The target is a helix-turn-helix domain-containing protein from Enterobacteriaceae: NTIVRSVRKEDFAQLMTEKNLWPELTKVLSWYICMLSKRDDVLVARSAYSVVREFLYEINDLTVHQQRDINVYDYIQEYTNLARSTIIKILSDLKKGQYIVVEKGRLLNLTALPEKY

The starting antibody Fv, with each chain numbered sequentially: VH: EVQLVESGGGLVQPGGSLRLSCAASGFTFSIGEMNWVRQAPGKGLEWVGFILGKRNGGTTEYSTSVKGRFTISRDNSKNTLYLQMNSLRAEDTAVYYCARITNIDGDYFWGQGTLVTVSS VL: DIQMTQSPSSLSASVGDRVTITCRASSSVYYVHWYQQKPGKAPKLLIYDTDDLESGVPSRFSGSGSGTDYTLTISSLQPEDFATYYCQQLYTDPITFGQGTKLEIK

Modelled complex:
Amino acid sequence: NTIVRSVRKEDFAQLMTEKNLWPELTKVLSWYICMLSKRDDVLVARSAYSVVREFLYEINDLTVHQQRDINVYDYIQEYTNLARSTIIKILSDLKKGQYIVVEKGRLLNLTALPEKY
Amino acid sequence: EVQLVESGGGLVQPGGSLRLSCAASGFTFSIGEMNWVRQAPGKGLEWVGFILGKRNGGTTEYSTSVKGRFTISRDNSKNTLYLQMNSLRAEDTAVYYCARITNIDGDYFWGQGTLVTVSS
Amino acid sequence: DIQMTQSPSSLSASVGDRVTITCRASSSVYYVHWYQQKPGKAPKLLIYDTDDLESGVPSRFSGSGSGTDYTLTISSLQPEDFATYYCQQLYTDPITFGQGTKLEIK
């Protein structure tokens, strides 16, 4: 159980002014805005990596096991809403980390990809 | 063998229109990003724009120098890329290349280019 | 827009010389491509992903760099290397090229 206290909107403004609390509320709101901004950045980055990761496993199955000729970049760009810069950054990082081997746009090798970027 | 062959270049007056074609073969055209790049005589390379492979959701982007005047389209059934150029200006005079140039792993191709001259 | 600035804009050199061309991006990119272009021809890819040689490109060509600063090096010039060279970024839209470096015989 949770006990909540409330103040009417009109009374709140008066109380905040009487106690000179507007500066403190501003500090709290500023902190909250910063926290939301940071969380949005993390969620967007994780979401994009998760999408690319899932597509890499799909492409690996199509290329290696079903012998389909698939350009990795083209496929991900075609079937996602990700920006070119996002796709390139993730693929480049994975290539440099040796989680994937790509030549002439083709996925030649895929190791177990990290769950998180 | 991948081939990209541009056509439709020629002489046109300022304010006129021209449509370039690029016939593609030797690769899976239907889902790849395609680009137009131009080069004015004696000058460097300038990116014109791209089109993604999804026809109905096919996103296009254009350089600011041509936005609103040029339109890129593709016909995947004919493996052909198009550049519709309207309201042509003298500074649009260039050799126009169709190209695949956005891969990070060397899967790229350029056509031979077609010359567009905008002159009175 | 990311501007790619090449140095030098032109260069005279002799067969056998070592040549370095630089390309500086106005903000960080992850890689560049390098192209060679001879008069009347389409650009030819030399180096992709900063330092990977395209198939059929002689080993005297090499690339390096990161962030904003990238270089193309030709270790011992041959007569067929006299051409114009371009760097290209594709990290962010719009795609941009360097203004070119013309390499001429001395």

All structures and binding outcomes here are computed, and none has been measured.

The first variant combines heavy-chain E33Y (CDR-H1) with light-chain L90D (CDR-L3). The glutamate hydrogen-bonds to target Q77 and forms a salt bridge with target R84, while the leucine grazes target R84 and I88. This variant is predicted to bind far less favorably than the starting design, which remains the incumbent. No reliable pose emerges, but losing the salt bridge is a plausible cost.

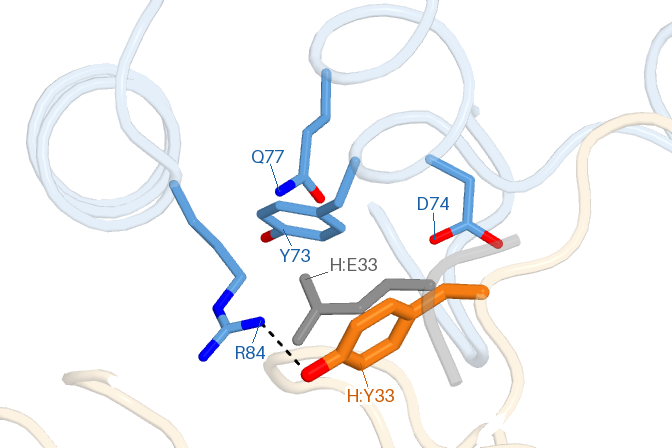
Heavy-chain E33Y, with the old side chain gray, the new one orange, and target Y73, D74, Q77 and R84 blue. Here and below, any dashes link polar atoms that lie close in one sampled model; the text goes by what most predictions agree on, which may be fewer bonds.

Next come heavy-chain E33D and light-chain D93Q (CDR-L3), replacing both acids that pair with target R84. If they are introduced, the predicted verdict is severe impairment. The pose is too uncertain to read, though shortening one acid and neutralizing the other may leave that arginine poorly paired.

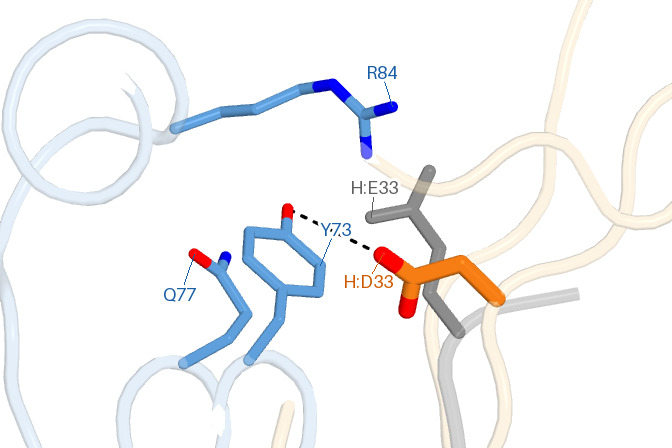
Heavy-chain E33D beside target Y73, Q77 and R84.

Heavy-chain L52M (CDR-H2) and R100N (CDR-H3) replace a leucine that brushes target Q77 and an arginine that pairs with target D74. With these in place, the modelled binder appears to underperform the incumbent. There is no dependable pose, but asparagine cannot supply the arginine's charge, which may matter.

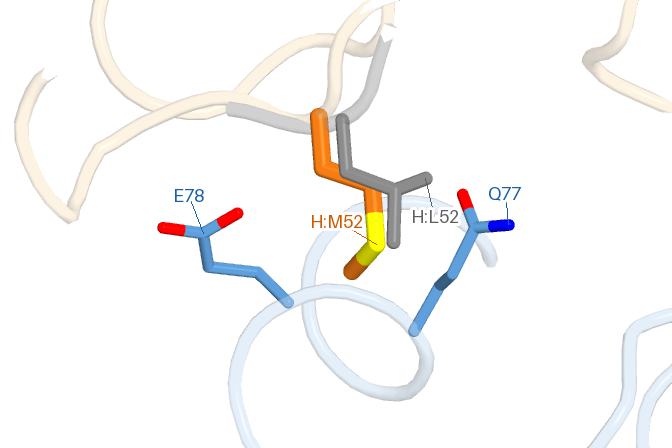
Heavy-chain L52M near target Q77 and E78.

Heavy-chain T102S and D105G both lie in CDR-H3. The threonine skims target Y73 and R84. The aspartate pairs with target K95, rests against target V102 and E103, and shares a backbone hydrogen bond with target K104. From simulations of the complex, the variant is expected to bind about as favorably as the incumbent, and it is not kept. Serine keeps the faint contacts, and glycine bonds to the backbone of target K104 and G105, perhaps offsetting the lost salt bridge.

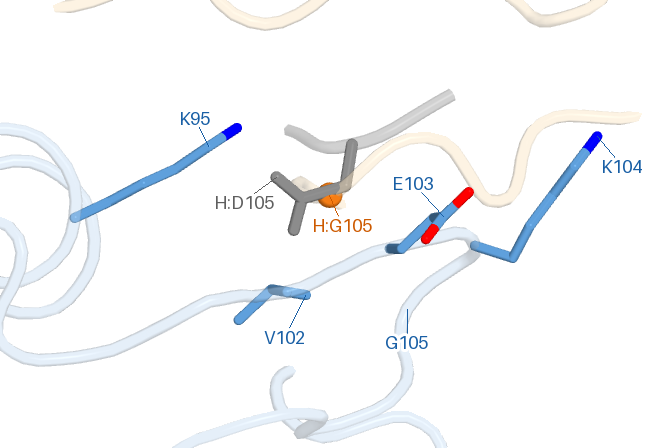
Heavy-chain D105G with target K95, V102, K104 and G105.

Heavy-chain D105F replaces that same aspartate, alongside light-chain I95W (CDR-L3), where isoleucine just reaches target R84. The computed verdict is impairment. Phenylalanine lies against target L91, S92 and V102, and tryptophan against target R84. However, heavy-chain E33 loses its bond to target Q77, and heavy-chain D107 loses target N71 and K104. The added bulk may displace these neighbors, though neither replacement can be blamed alone.

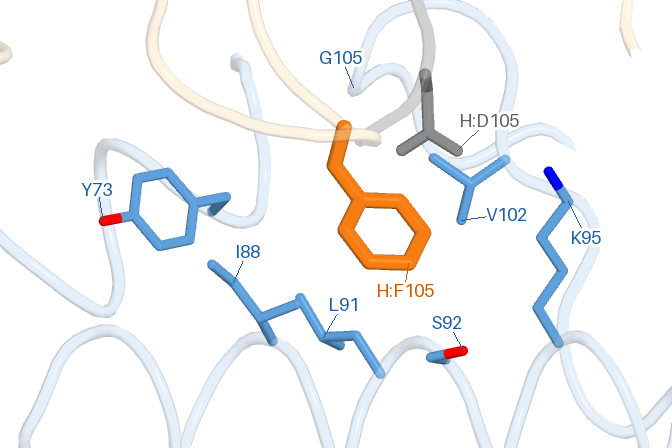
Heavy-chain D105F with target L91, S92, K95 and V102.

Heavy-chain N103D (CDR-H3) alters a hydrogen-bond partner of target N71, and light-chain I95T alters the isoleucine near target R84. With both in place, the binder is predicted to roughly match the incumbent, which stays. Aspartate keeps the bond, threonine makes no lasting contact, and heavy-chain N56 gains a hydrogen bond to target E78. The interface probably changes too little to matter.

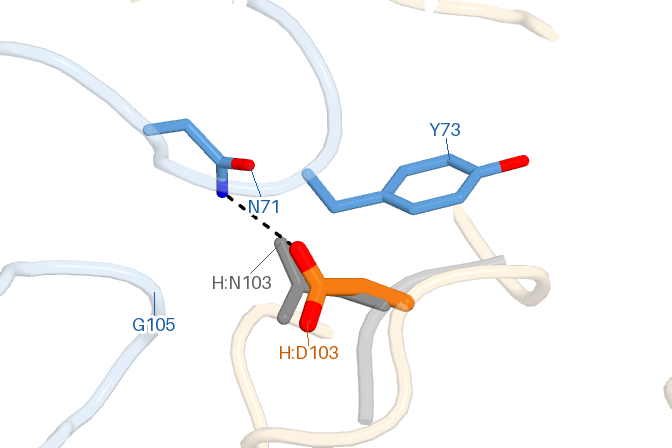
Heavy-chain N103D near target N71, Y73 and G105.

Another variant joins heavy-chain D107E (CDR-H3) to light-chain Y31F (CDR-L1). The aspartate contacts target N71 and K104 and pairs with target R106, while the tyrosine leans on target I88. Modelled binding is about as favorable as before, so the incumbent stands. Phenylalanine retains target I88, which light-chain Y30 now also meets, but glutamate only grazes target K104, and light-chain D52 loses its salt bridge to target K95. Those polar contacts may contribute little, or the extra packing may compensate.

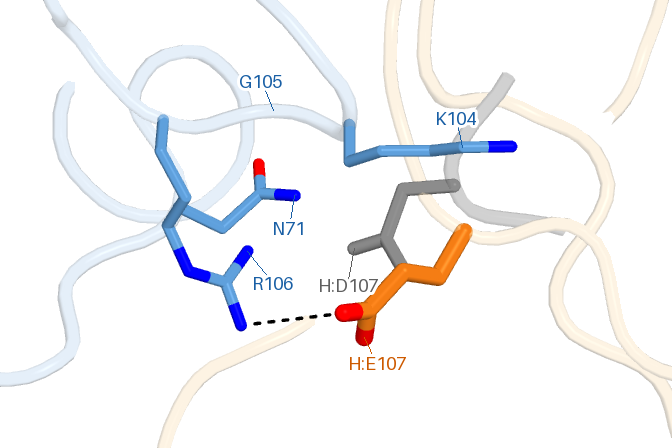
Heavy-chain D107E beside target N71, K104 and R106.

Heavy-chain D105F now comes with light-chain Y31L, replacing the aspartate paired with target K95 and the tyrosine on target I88. The predicted verdict is a large improvement, making this the incumbent. Phenylalanine nestles against target L91, K95 and V102, with backbone bonds to target K104 and G105. Leucine retains target I88, and heavy-chain T102 settles against target R84. The ring seems to suit this largely nonpolar patch, which includes the lysine's hydrocarbon stem. Given its earlier result, its companion replacement evidently matters, so the credit belongs to the pair.

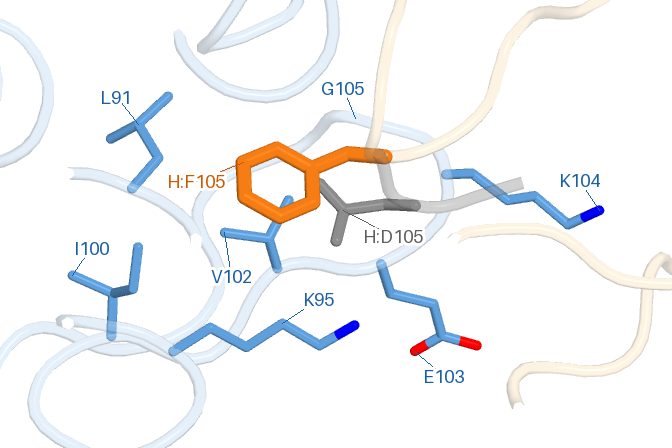
Heavy-chain D105F among target L91, K95, V102, K104 and G105.

Heavy-chain E33W and light-chain L31M replace the glutamate holding target Q77 and R84 and the new leucine on target I88. The modelled binder falls far short of the incumbent. Tryptophan touches the glutamate's partners without bonding to them, methionine hardly reaches target I88, and heavy-chain N56 and T102 each lose a contact. Every variant so far that alters heavy-chain E33 fares badly, suggesting that its charge and reach both matter, although it is never changed alone.

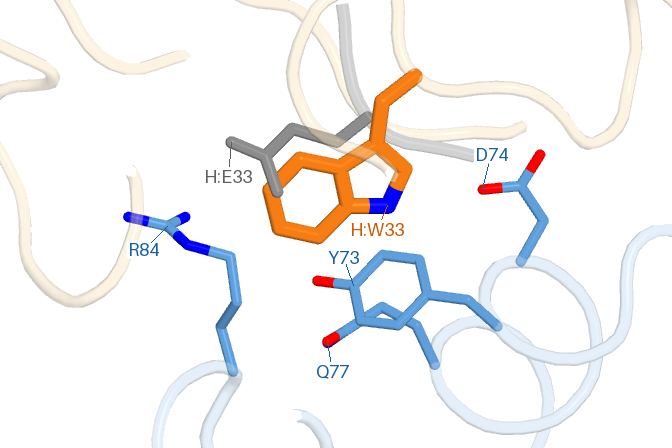
Heavy-chain E33W with target Y73, D74, Q77 and R84.

Heavy-chain N56K (CDR-H2) is paired with light-chain L90S. In the incumbent, the asparagine bonds to the backbone of target Q77 and E78, while the leucine meets target I88 and bonds through its backbone to target R84. This variant is predicted to bind more favorably and becomes the incumbent. Lysine lies along target E78 and hydrogen-bonds to target N81 and the target T80 backbone. Serine makes only faint contact, but light-chain Y30 and Y91 gain interactions. Lysine's reach and charge may suit this acidic spot, while the smaller serine may let neighboring residues settle.

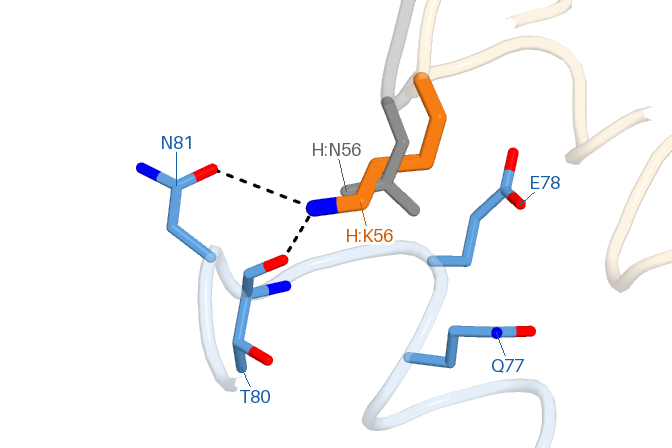
Heavy-chain N56K near target Q77, E78, T80 and N81.

Light-chain S90V and D93Q replace that serine and the aspartate paired with target R84. If both are introduced, the expected verdict is impairment. Valine remains marginal, and glutamine merely rests against the arginine. The missing salt bridge is the likelier cause, consistent with the earlier variant containing light-chain D93Q.

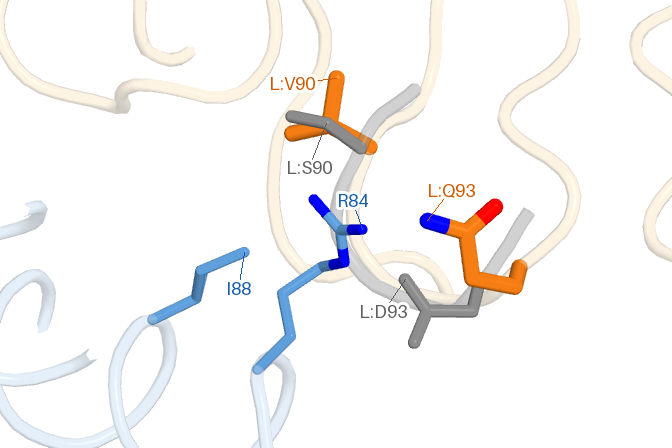
Light-chain S90V and D93Q beside target R84 and I88.

Heavy-chain R55E (CDR-H2) changes a residue lying against target E78 and Y79, and light-chain Y91I (CDR-L3) changes one against target S85 and I88. With these in place, the binder is predicted to underperform the incumbent. Both positions keep their packing, but isoleucine lacks the tyrosine's backbone bond to target S85. Placing an acid beside target E78 may also be unfavorable.

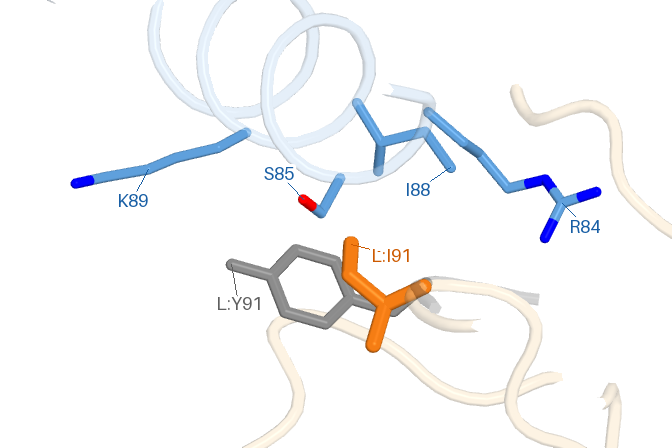
Light-chain Y91I with target R84, S85, I88 and K89.

Light-chain Y30E (CDR-L1) and P94L (CDR-L3) replace a tyrosine contacting target K89, S92 and D93 and a proline with no stable contact. From simulations of the complex, the variant is expected to bind more favorably, and it takes over as incumbent. Glutamate forms salt bridges with target K89 and K96 and hydrogen-bonds to target S92, plausibly outweighing repulsion from target D93. Leucine stays off the target, though it could influence loop shape. Elsewhere, heavy-chain F105 gains target V72, while heavy-chain I104 leaves target I88.

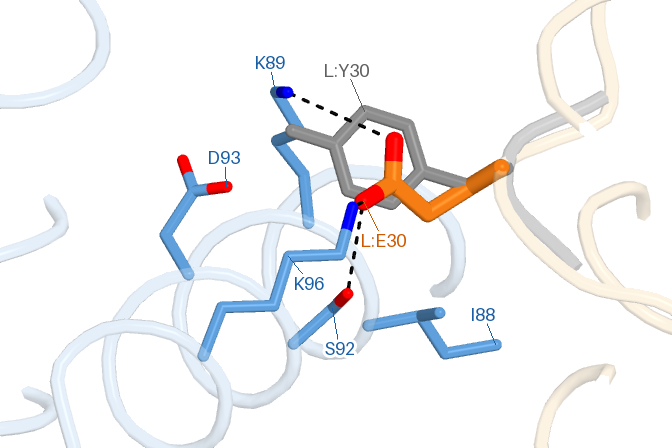
Light-chain Y30E among target K89, S92, D93 and K96.

Heavy-chain F50L (CDR-H2) and F105M remove two rings, one grazing target R84 and the other seated against target V72, L91, K95 and V102. The computed verdict is impairment. Methionine keeps that patch except for target V72, while heavy-chain N103 loses target Y73 and R84, and heavy-chain I104 trades target L91 for I88. A flexible side chain may brace CDR-H3 less well, though either replacement could contribute.

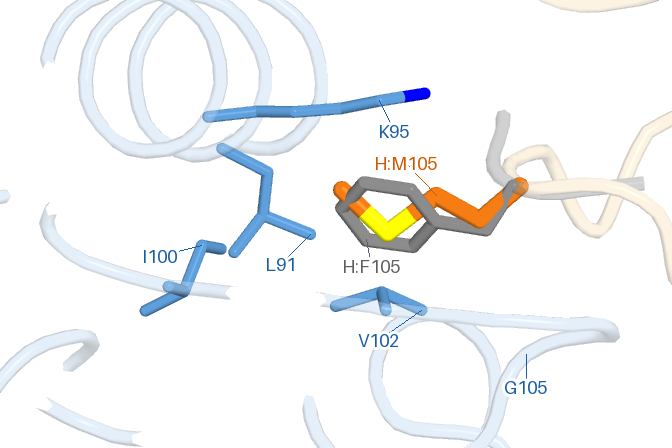
Heavy-chain F105M near target L91, K95 and V102, with the old binder laid onto the new pose.

Heavy-chain I104G (CDR-H3) and light-chain E30S replace the isoleucine against target Y73, L91 and S92 and the glutamate bridging target K89 and K96. With both in place, the modelled binder appears to trail the incumbent badly. Glycine offers only backbone bonds, and serine just brushes target I88. Losing nonpolar packing and salt bridges together probably explains the drop.

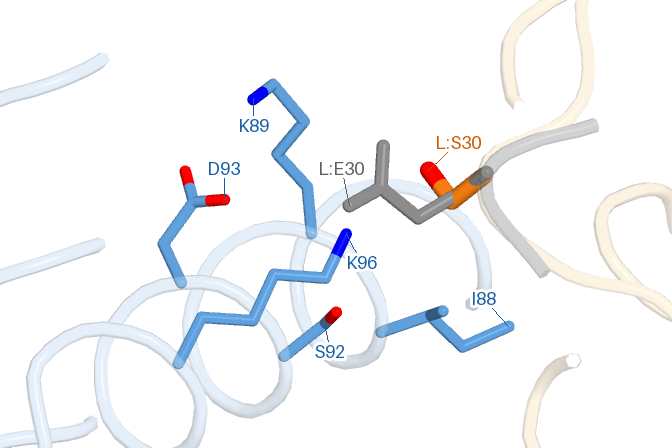
Light-chain E30S with target I88, K89, S92 and K96.

The best design carries heavy-chain N56K and D105F with light-chain Y30E, Y31L, L90S and P94L, and is predicted to bind far better than the start: VH: EVQLVESGGGLVQPGGSLRLSCAASGFTFSIGEMNWVRQAPGKGLEWVGFILGKRKGGTTEYSTSVKGRFTISRDNSKNTLYLQMNSLRAEDTAVYYCARITNIFGDYFWGQGTLVTVSS VL: DIQMTQSPSSLSASVGDRVTITCRASSSVELVHWYQQKPGKAPKLLIYDTDDLESGVPSRFSGSGSGTDYTLTISSLQPEDFATYYCQQSYTDLITFGQGTKLEIK

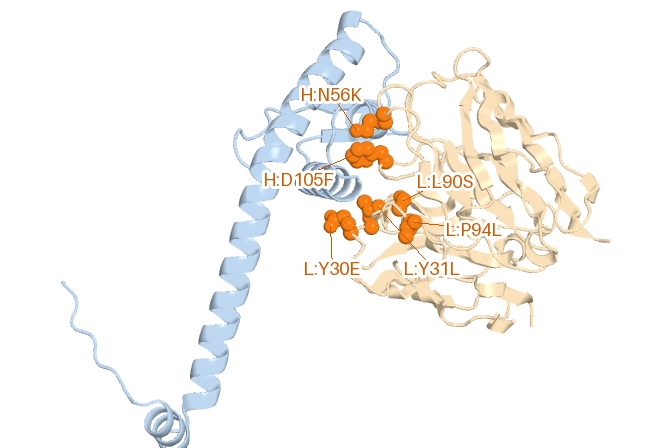
The whole final complex, with the target pale blue, the binder pale orange and the changed side chains as orange spheres.

Because the replacements come in pairs, preferences at single positions are inferences. The predictions favor acids facing the target's basic residues: heavy-chain E33 and light-chain D93 at target R84, and light-chain E30 at target K89 and K96. They favor bases facing its acids: heavy-chain R100 at target D74, and heavy-chain R55 and K56 near target E78. For the patch around target V72, Y73, L91 and V102, they prefer substantial nonpolar side chains, namely heavy-chain I104 and aromatic F105, accompanied by light-chain L31 and Y91 on target I88.

They argue against shortening or neutralizing the acids around target R84, adding bulky rings there, placing an acid beside target E78, and trimming the nonpolar side chains of CDR-H3.